# Fitting a helical minibinder to a largely nonpolar surface

How does a small protein cover an oily surface without stranding the polar groups scattered across it? That is the problem posed by this site on an N-terminal domain-containing protein from Candidatus Nitrosotalea okcheonensis, where hydrophobic side chains lie among charges and exposed backbone.

Target: MTIQKALEELGNIVKLFSSQELPEMCKQVFIKNVGPSRKWSLGNRLVMLLHGTADARGYRQWQESGRYVKKGAKAFYILAPMIRHKKVVNEEGKEDDVKFPVGFIGIPVFRYEDTEGKAI

Starting binder, 80 residues in three helices: SKEERRKEKKRLIKILNRLQKRSEEMIERAFREDPPYSEEVLREFLRSLREFFVFLYKEVIRLARGGSKEDYFRILYELF

The predicted pose of the binder on its target:
Amino acid sequence: MTIQKALEELGNIVKLFSSQELPEMCKQVFIKNVGPSRKWSLGNRLVMLLHGTADARGYRQWQESGRYVKKGAKAFYILAPMIRHKKVVNEEGKEDDVKFPVGFIGIPVFRYEDTEGKAI
Amino acid sequence: SKEERRKEKKRLIKILNRLQKRSEEMIERAFREDPPYSEEVLREFLRSLREFFVFLYKEVIRLARGGSKEDYFRILYELF
């Protein structure tokens, strides 16, 4: 997953705000969201809105909840930063652990609507 | 100058972080608390959020055209 994809998703998010359905979609994402995506960044939760769902999880996460991804369902991707840790000497001469973002990784997730199984 | 551009990017990141935090707080108030946070409050909030993301997108594009990958990468990193 590249920085270009992150820029494209930002552009798609801007377009989302022209939708007349957005207030209801926000209720679903920000009020009714009890799954792991409730802890995602604002950007990634808005990416979830772009795909018309209020609950998206990885394939394994769905299985752990008793639900299975339907045959033929397509994943969509949220963005996670790739971080490199490096020890550097700060202005005071002390060793410090500094995080360097080095890119983005796409995390495949599936919509609740594309799963079946246990009611949740 | 390099110094002025670095200060401007730092300022934009601070503004982004403040606006993201306020957006989350207003969403929680609009949806989780009963009146006065009604459908009208939600619509006003969403209009403000739209204006924020339009502004953010324009700034990211401007920084990208300036040729510095690190400038707009940091903003995207904070968003995601």
């Amino acid at each position: 997953m590249t920085i270009q994809k992150a820029l494209e998703e930002l552009g798609n998010i801007v377009k989302l705000f022209s939708s007349q359905e957005l207030p209801e979609m926000c209720k679903q994402v920000f009020i009714k969201n009890v799954g792991p995506s409730r802890k995602w960044s604002l950007g990634n939760r808005l990416v979830m809105l772009l795909h018309g769902t209020a609950d998206a999880r990885g394939y394994r996460q769905w299985q752990e909840s008793g639900r299975y991804v339907k045959k033929g369902a397509k994943a969509f991707y949220i963005l996670a930063p790739m971080i490199r840790h490096k020890k550097v000497v700060n202005e005071e001469g002390k060793e410090d652990d500094v995080k360097f973002p080095v890119g983005f990784i796409g995390i495949p997730v599936f919509r609740y609507e594309d799963t079946e199984g246990k009611a949740i | 100058s390099k110094e002025e551009r670095r200060k401007e990017k730092k300022r934009l990141i601070k503004i982004l972080n403040r606006l993201q935090k306020r957006s989350e707080e207003m969403i929680e108030r609009a949806f989780r608390e009963d009146p006065p946070y009604s459908e009208e409050v939600l619509r006003e909030f969403l209009r403000s959020l739209r204006e924020f993301f339009v502004f953010l997108y324009k700034e990211v594009i401007r920084l990208a055209r300036g040729g510095s990958k690190e400038d707009y990468f940091r903003i995207l990193y904070e968003l995601f």

All structures here are computed, and whether binding rises or falls is a prediction that no experiment has checked. Each trial alters the parent, the best design so far.

## Helix 2 and a position on helix 3

Trial 1. Binder L49 and R50 both lean on the target's F17. What do L49N and R50A do together?

Result: The modelled interface deteriorates, with no reliable placement of the binder. Both substitutions probably strip nonpolar cover from F17, but their effects cannot be separated.

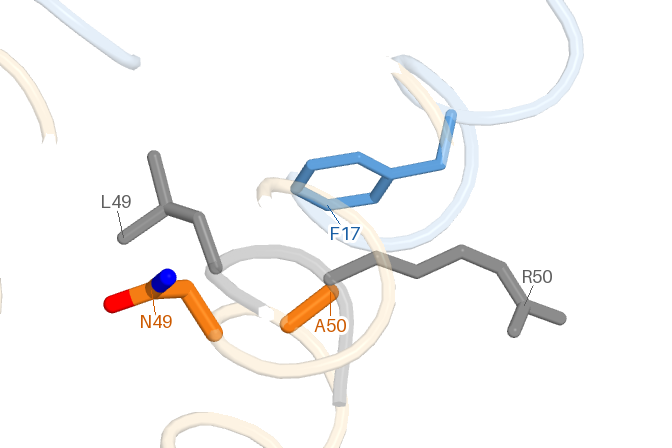
L49N and R50A beside target F17, with old side chains gray, new ones orange and target residues blue. Only one of the repeated predictions is pictured each time, with dashes for its possible hydrogen bonds; only those that persist from model to model count as bonds in the text.

Trial 2. Binder R74, on helix 3, makes no consistent contact. How does R74K fare?

Result: The prediction is about level, though the binding pose is uncertain. The positive charge is conserved, and the parent stays.

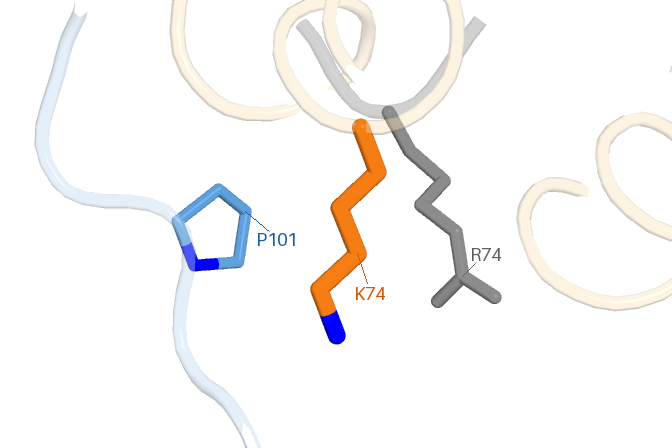
R74K with target P101.

Trial 3. Binder F53 nestles among the target's L10, I13, F17, L42 and L46. What follows from F53T?

Result: A predicted loss, without a dependable pose. Small, polar threonine presumably cannot fill the hollow that the ring occupies.

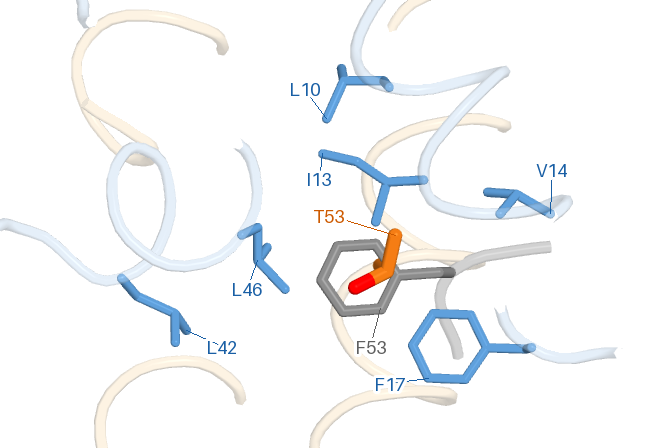
F53T among target L10, I13, V14, F17, L42 and L46.

## The binder's C-terminal end and the target's helices

Trial 4. Binder K69 grazes target I3. The terminal F80 lies against target A6, I13, G43, N44, L79 and F104, its backbone hydrogen-bonded to S41. What about K69E with F80Y?

Result: The pair comes out behind in the prediction, and its position is unresolved. Tyrosine's hydroxyl may fit this snug site poorly, though the charge reversal could also contribute.

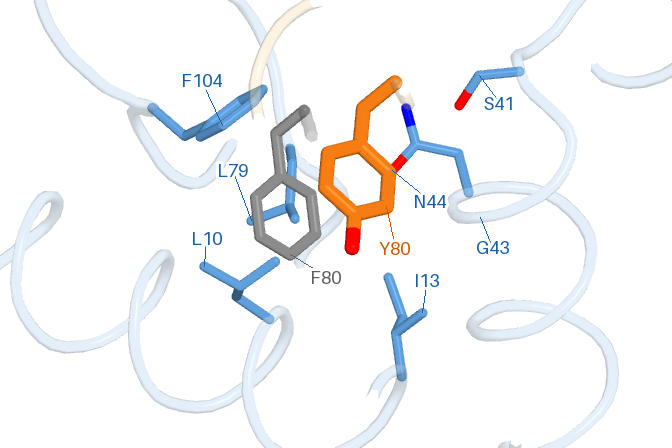
F80Y near target I13, S41, G43, N44, L79 and F104.

Trial 5. Binder Y77 rests on target P81, I83 and P101. What happens when Y77F removes its hydroxyl?

Result: The modelled interface holds roughly steady. F77 keeps both prolines and gives up I83, suggesting that the hydroxyl adds little. The parent retains tyrosine.

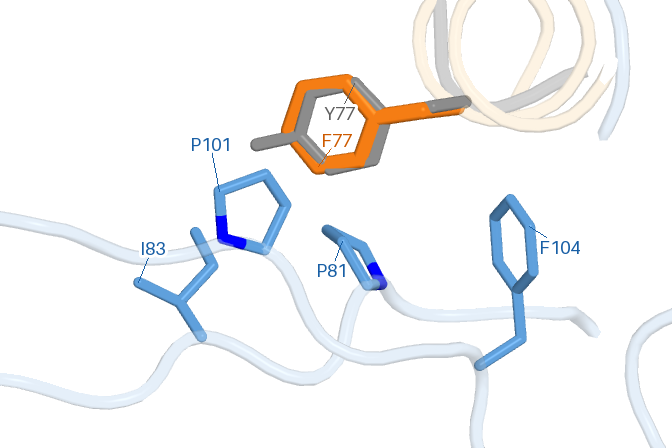
Y77F beside target P81, I83 and P101.

Trial 6. Binder R50 meets target F17, and F80 sits between target A6 and F104. How does R50L combine with F80Y?

Result: Another predicted loss, with no trustworthy arrangement. Recurring F80Y is a suspect, but so is replacing R50, since neither is tested alone.

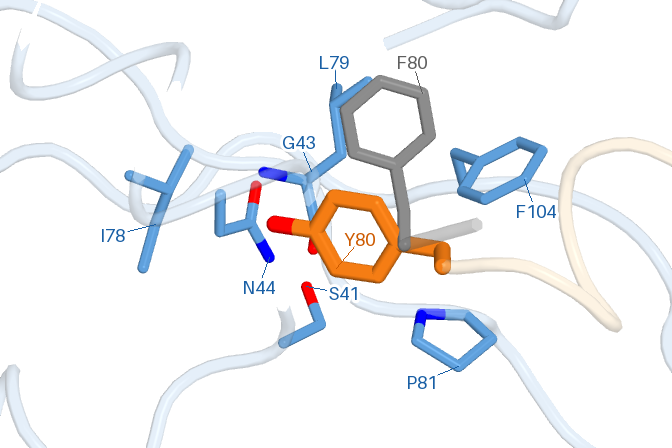
F80Y, overlaid on the parent's pose, near target S41, G43, N44, L79 and F104.

Trial 7. On helix 2, binder L46 covers target L22, P23 and C26. What is the effect of L46A?

Result: The modelled interface deteriorates and the pose becomes uncertain. A lone methyl group probably falls short of this nonpolar patch.

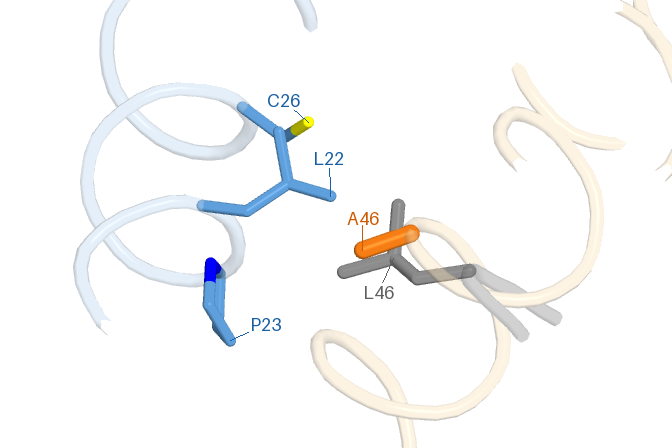
L46A facing target L22, P23 and C26.

Trial 8. Binder L76 touches target A6, L7, L10 and F104. Where does L76G leave the design?

Result: Behind in the prediction, with no settled binding position. Glycine likely leaves a cavity and may also loosen helix 3.

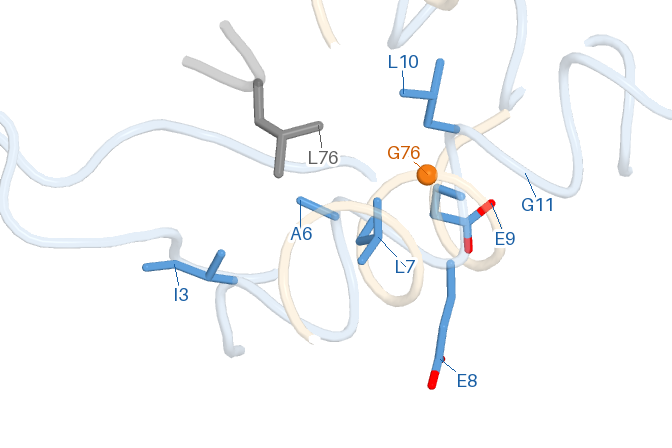
L76G, overlaid on the parent's pose, beside target A6, L7 and L10.

Trial 9. Binder F73 contacts target I3, while Y77 meets P81, I83 and P101. What if F73L and Y77A replace both rings?

Result: The modelled interface improves, and this design becomes the parent. L73 keeps I3 and adds P101 and V102, while A77 holds both prolines but not I83. Binder I61 loses target L7, and binder L76 loses A6. Smaller side chains may let helix 3 settle better against the target's strands, although neither substitution can take sole credit.

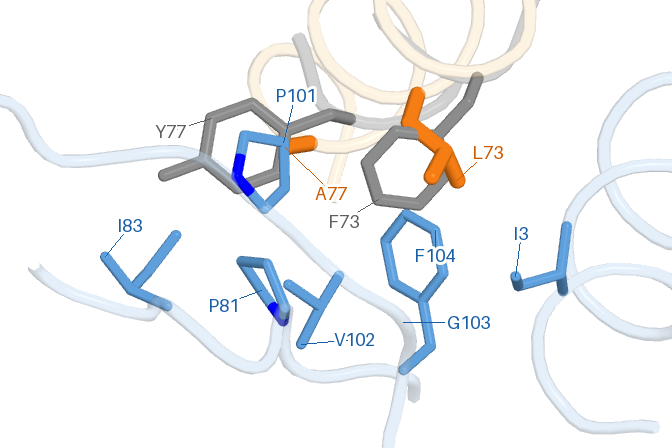
F73L and Y77A near target I3, P81, I83, P101 and V102.

## Around the central hydrophobic patch

Trial 10. Binder F52 has no persistent partner on the target. What does F52L change?

Result: Little, in the prediction, so the parent stands. L52 brushes target L42, which gains contact with binder L49 and loses it with binder Q20. These shifts may cancel.

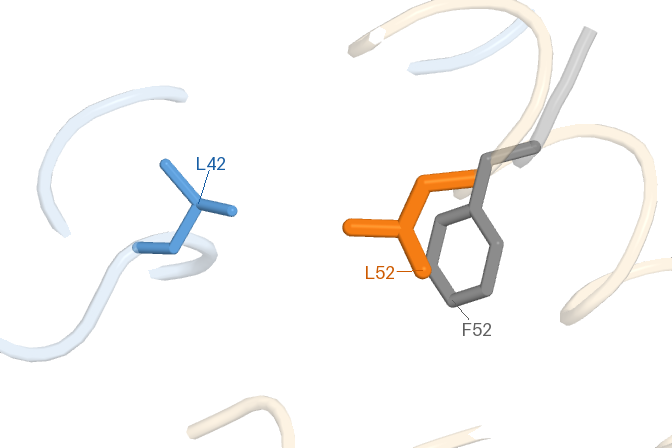
F52L beside target L42.

Trial 11. Binder L49 adjoins target F17, and L73 reaches target I3, P101 and V102. What comes of L49E with L73P?

Result: A large predicted loss, leaving no credible pose. Glutamate brings charge to a nonpolar contact, and proline tends to break helices. Either could be responsible.

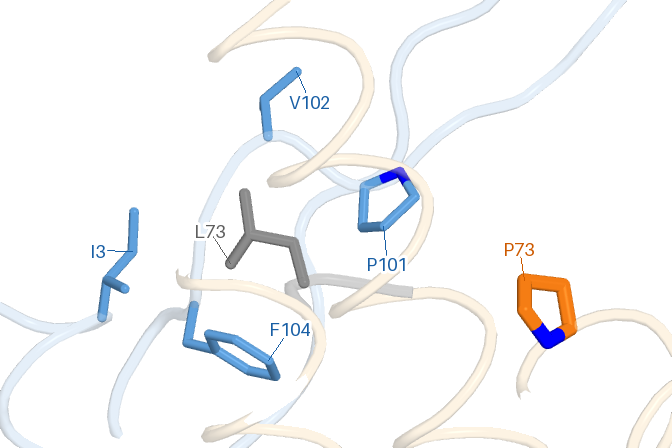
L73P, overlaid on the parent's pose, near target I3, P101, V102 and F104.

Trial 12. In the current parent, binder Q20 lies against target L42, and R74 against P101. How do Q20M and R74K compare?

Result: The prediction shows no real difference, and neither is kept. M20 only skims L42, while K74 maintains the P101 contact, plausibly because lysine and arginine offer similar nonpolar stems.

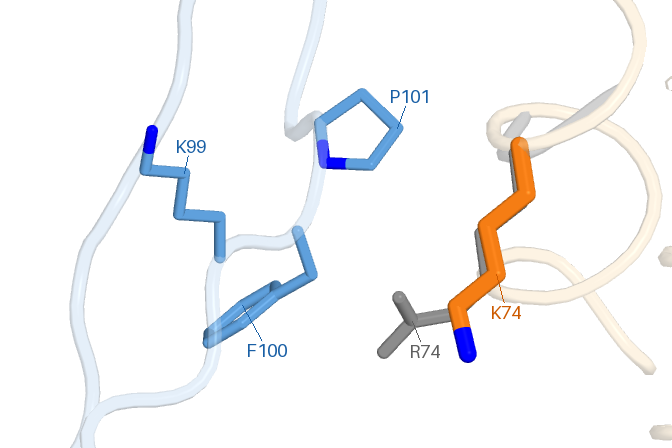
R74K beside target K99, F100 and P101.

Trial 13. Binder Y57 lies across target L10, G11 and V14, whereas R65 makes no lasting contact. What about Y57K with R65L?

Result: The modelled interface deteriorates sharply, and the binder cannot be placed reliably. A flat ring suits the space over glycine, so exchanging it for flexible, charged lysine is the likelier cause, though R65L is not excluded.

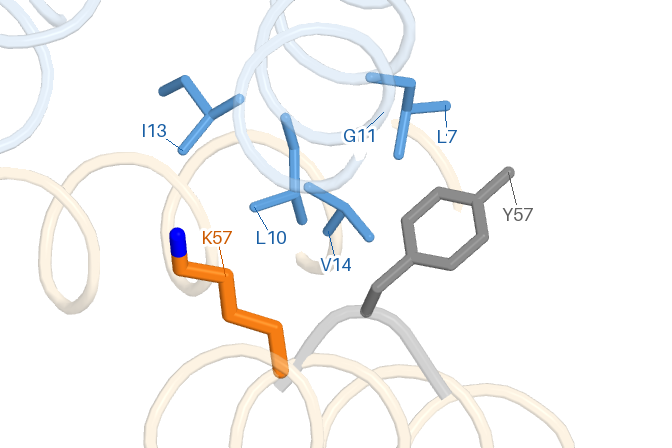
Y57K, overlaid on the parent's pose, facing target L10, G11 and V14.

## Helix 1 and the start of helix 2

Trial 14. Binder V41, early in helix 2, has no regular contact with the target. What does V41E do?

Result: A large predicted gain, making this the new parent. E41 has no regular target contact either. Elsewhere, binder Q20 gains target S41, and binder S23 touches F30 and hydrogen-bonds to R45, while binder F31 leaves target I31. Glutamate favors helices more than valine does and might steady the binder, but no direct contact explains the gain.

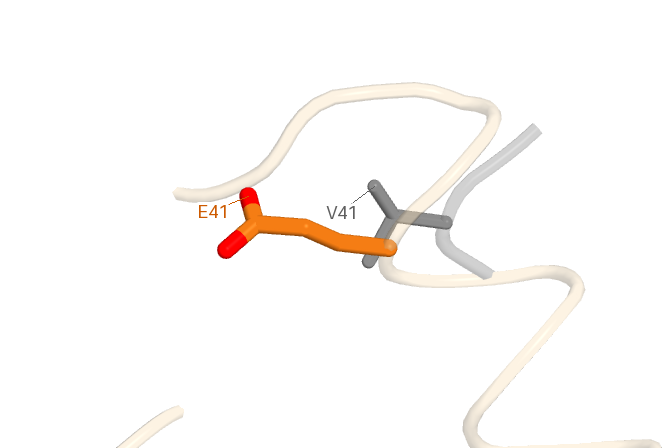
V41E, with no target residue close enough to draw.

Trial 15. Binder K9, on helix 1, also lacks a stable contact. What follows from K9A?

Result: The prediction is essentially unchanged, and the parent stays. A9 likewise stays clear of the target, consistent with a position outside the interface.

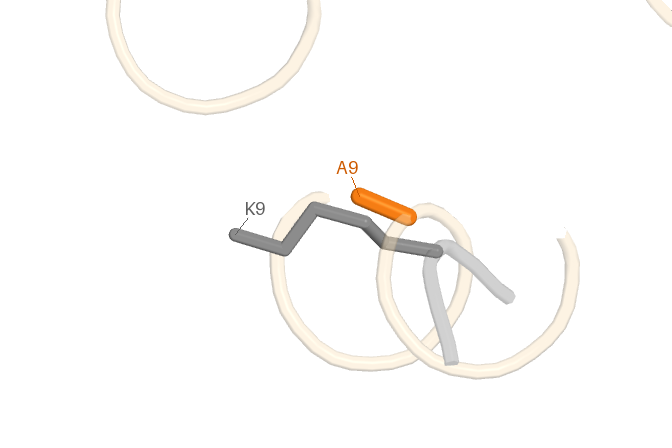
K9A, with no target residue close enough to draw.

Trial 16. Binder M26 leans against target I31. How does M26R fare?

Result: It comes out far behind in the prediction, with no convincing pose. Arginine probably puts a charge where methionine offers a nonpolar surface.

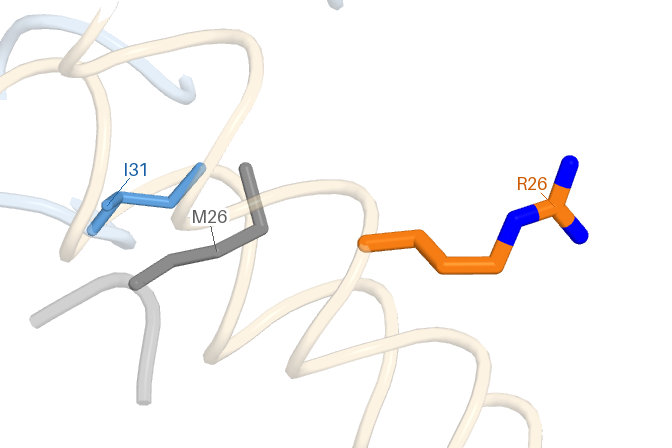
M26R, overlaid on the parent's pose, beside target I31.

## What this target wants

The best design comes from trial 14 and carries V41E, F73L and Y77A. It finishes far ahead of the start in the prediction, with a confidently modelled interface.

Final binder: SKEERRKEKKRLIKILNRLQKRSEEMIERAFREDPPYSEEELREFLRSLREFFVFLYKEVIRLARGGSKEDYLRILAELF

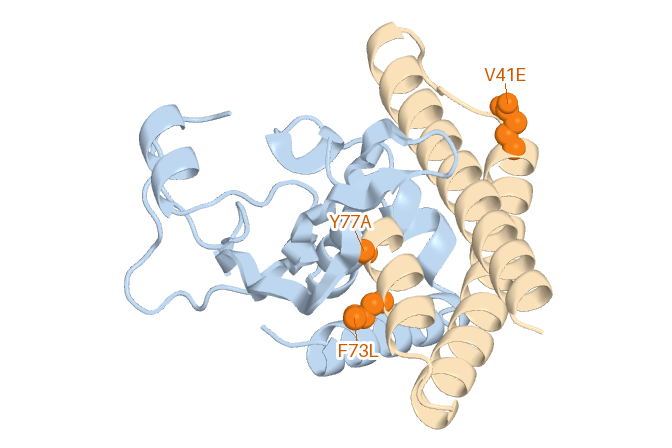
The final complex, with the target pale blue, the binder pale orange and side chains that differ from the start as orange spheres.

The predictions favor substantial nonpolar side chains at the binder's main contacts: F53 in the central hollow, L46 over target L22, P23 and C26, L76 against target L7 and F104, and M26 beside target I31. Paired substitutions suggest, less firmly, keeping binder L49 and R50 over target F17, an aromatic ring at 57 and phenylalanine at 80.

Near the target's strands, the smaller pair L73 and A77 is preferred to the original rings, and away from direct contact, position 41 favors glutamate over valine. Polar links also hold in the final model, including binder E39 to target K27, binder S23 to target R45, and the binder's terminal backbone to target S41, G43 and N44, though no trial isolates their worth.

The predictions argue against shrinking the main hydrophobic anchors, bringing charge onto nonpolar contacts, and placing glycine or proline within helix 3.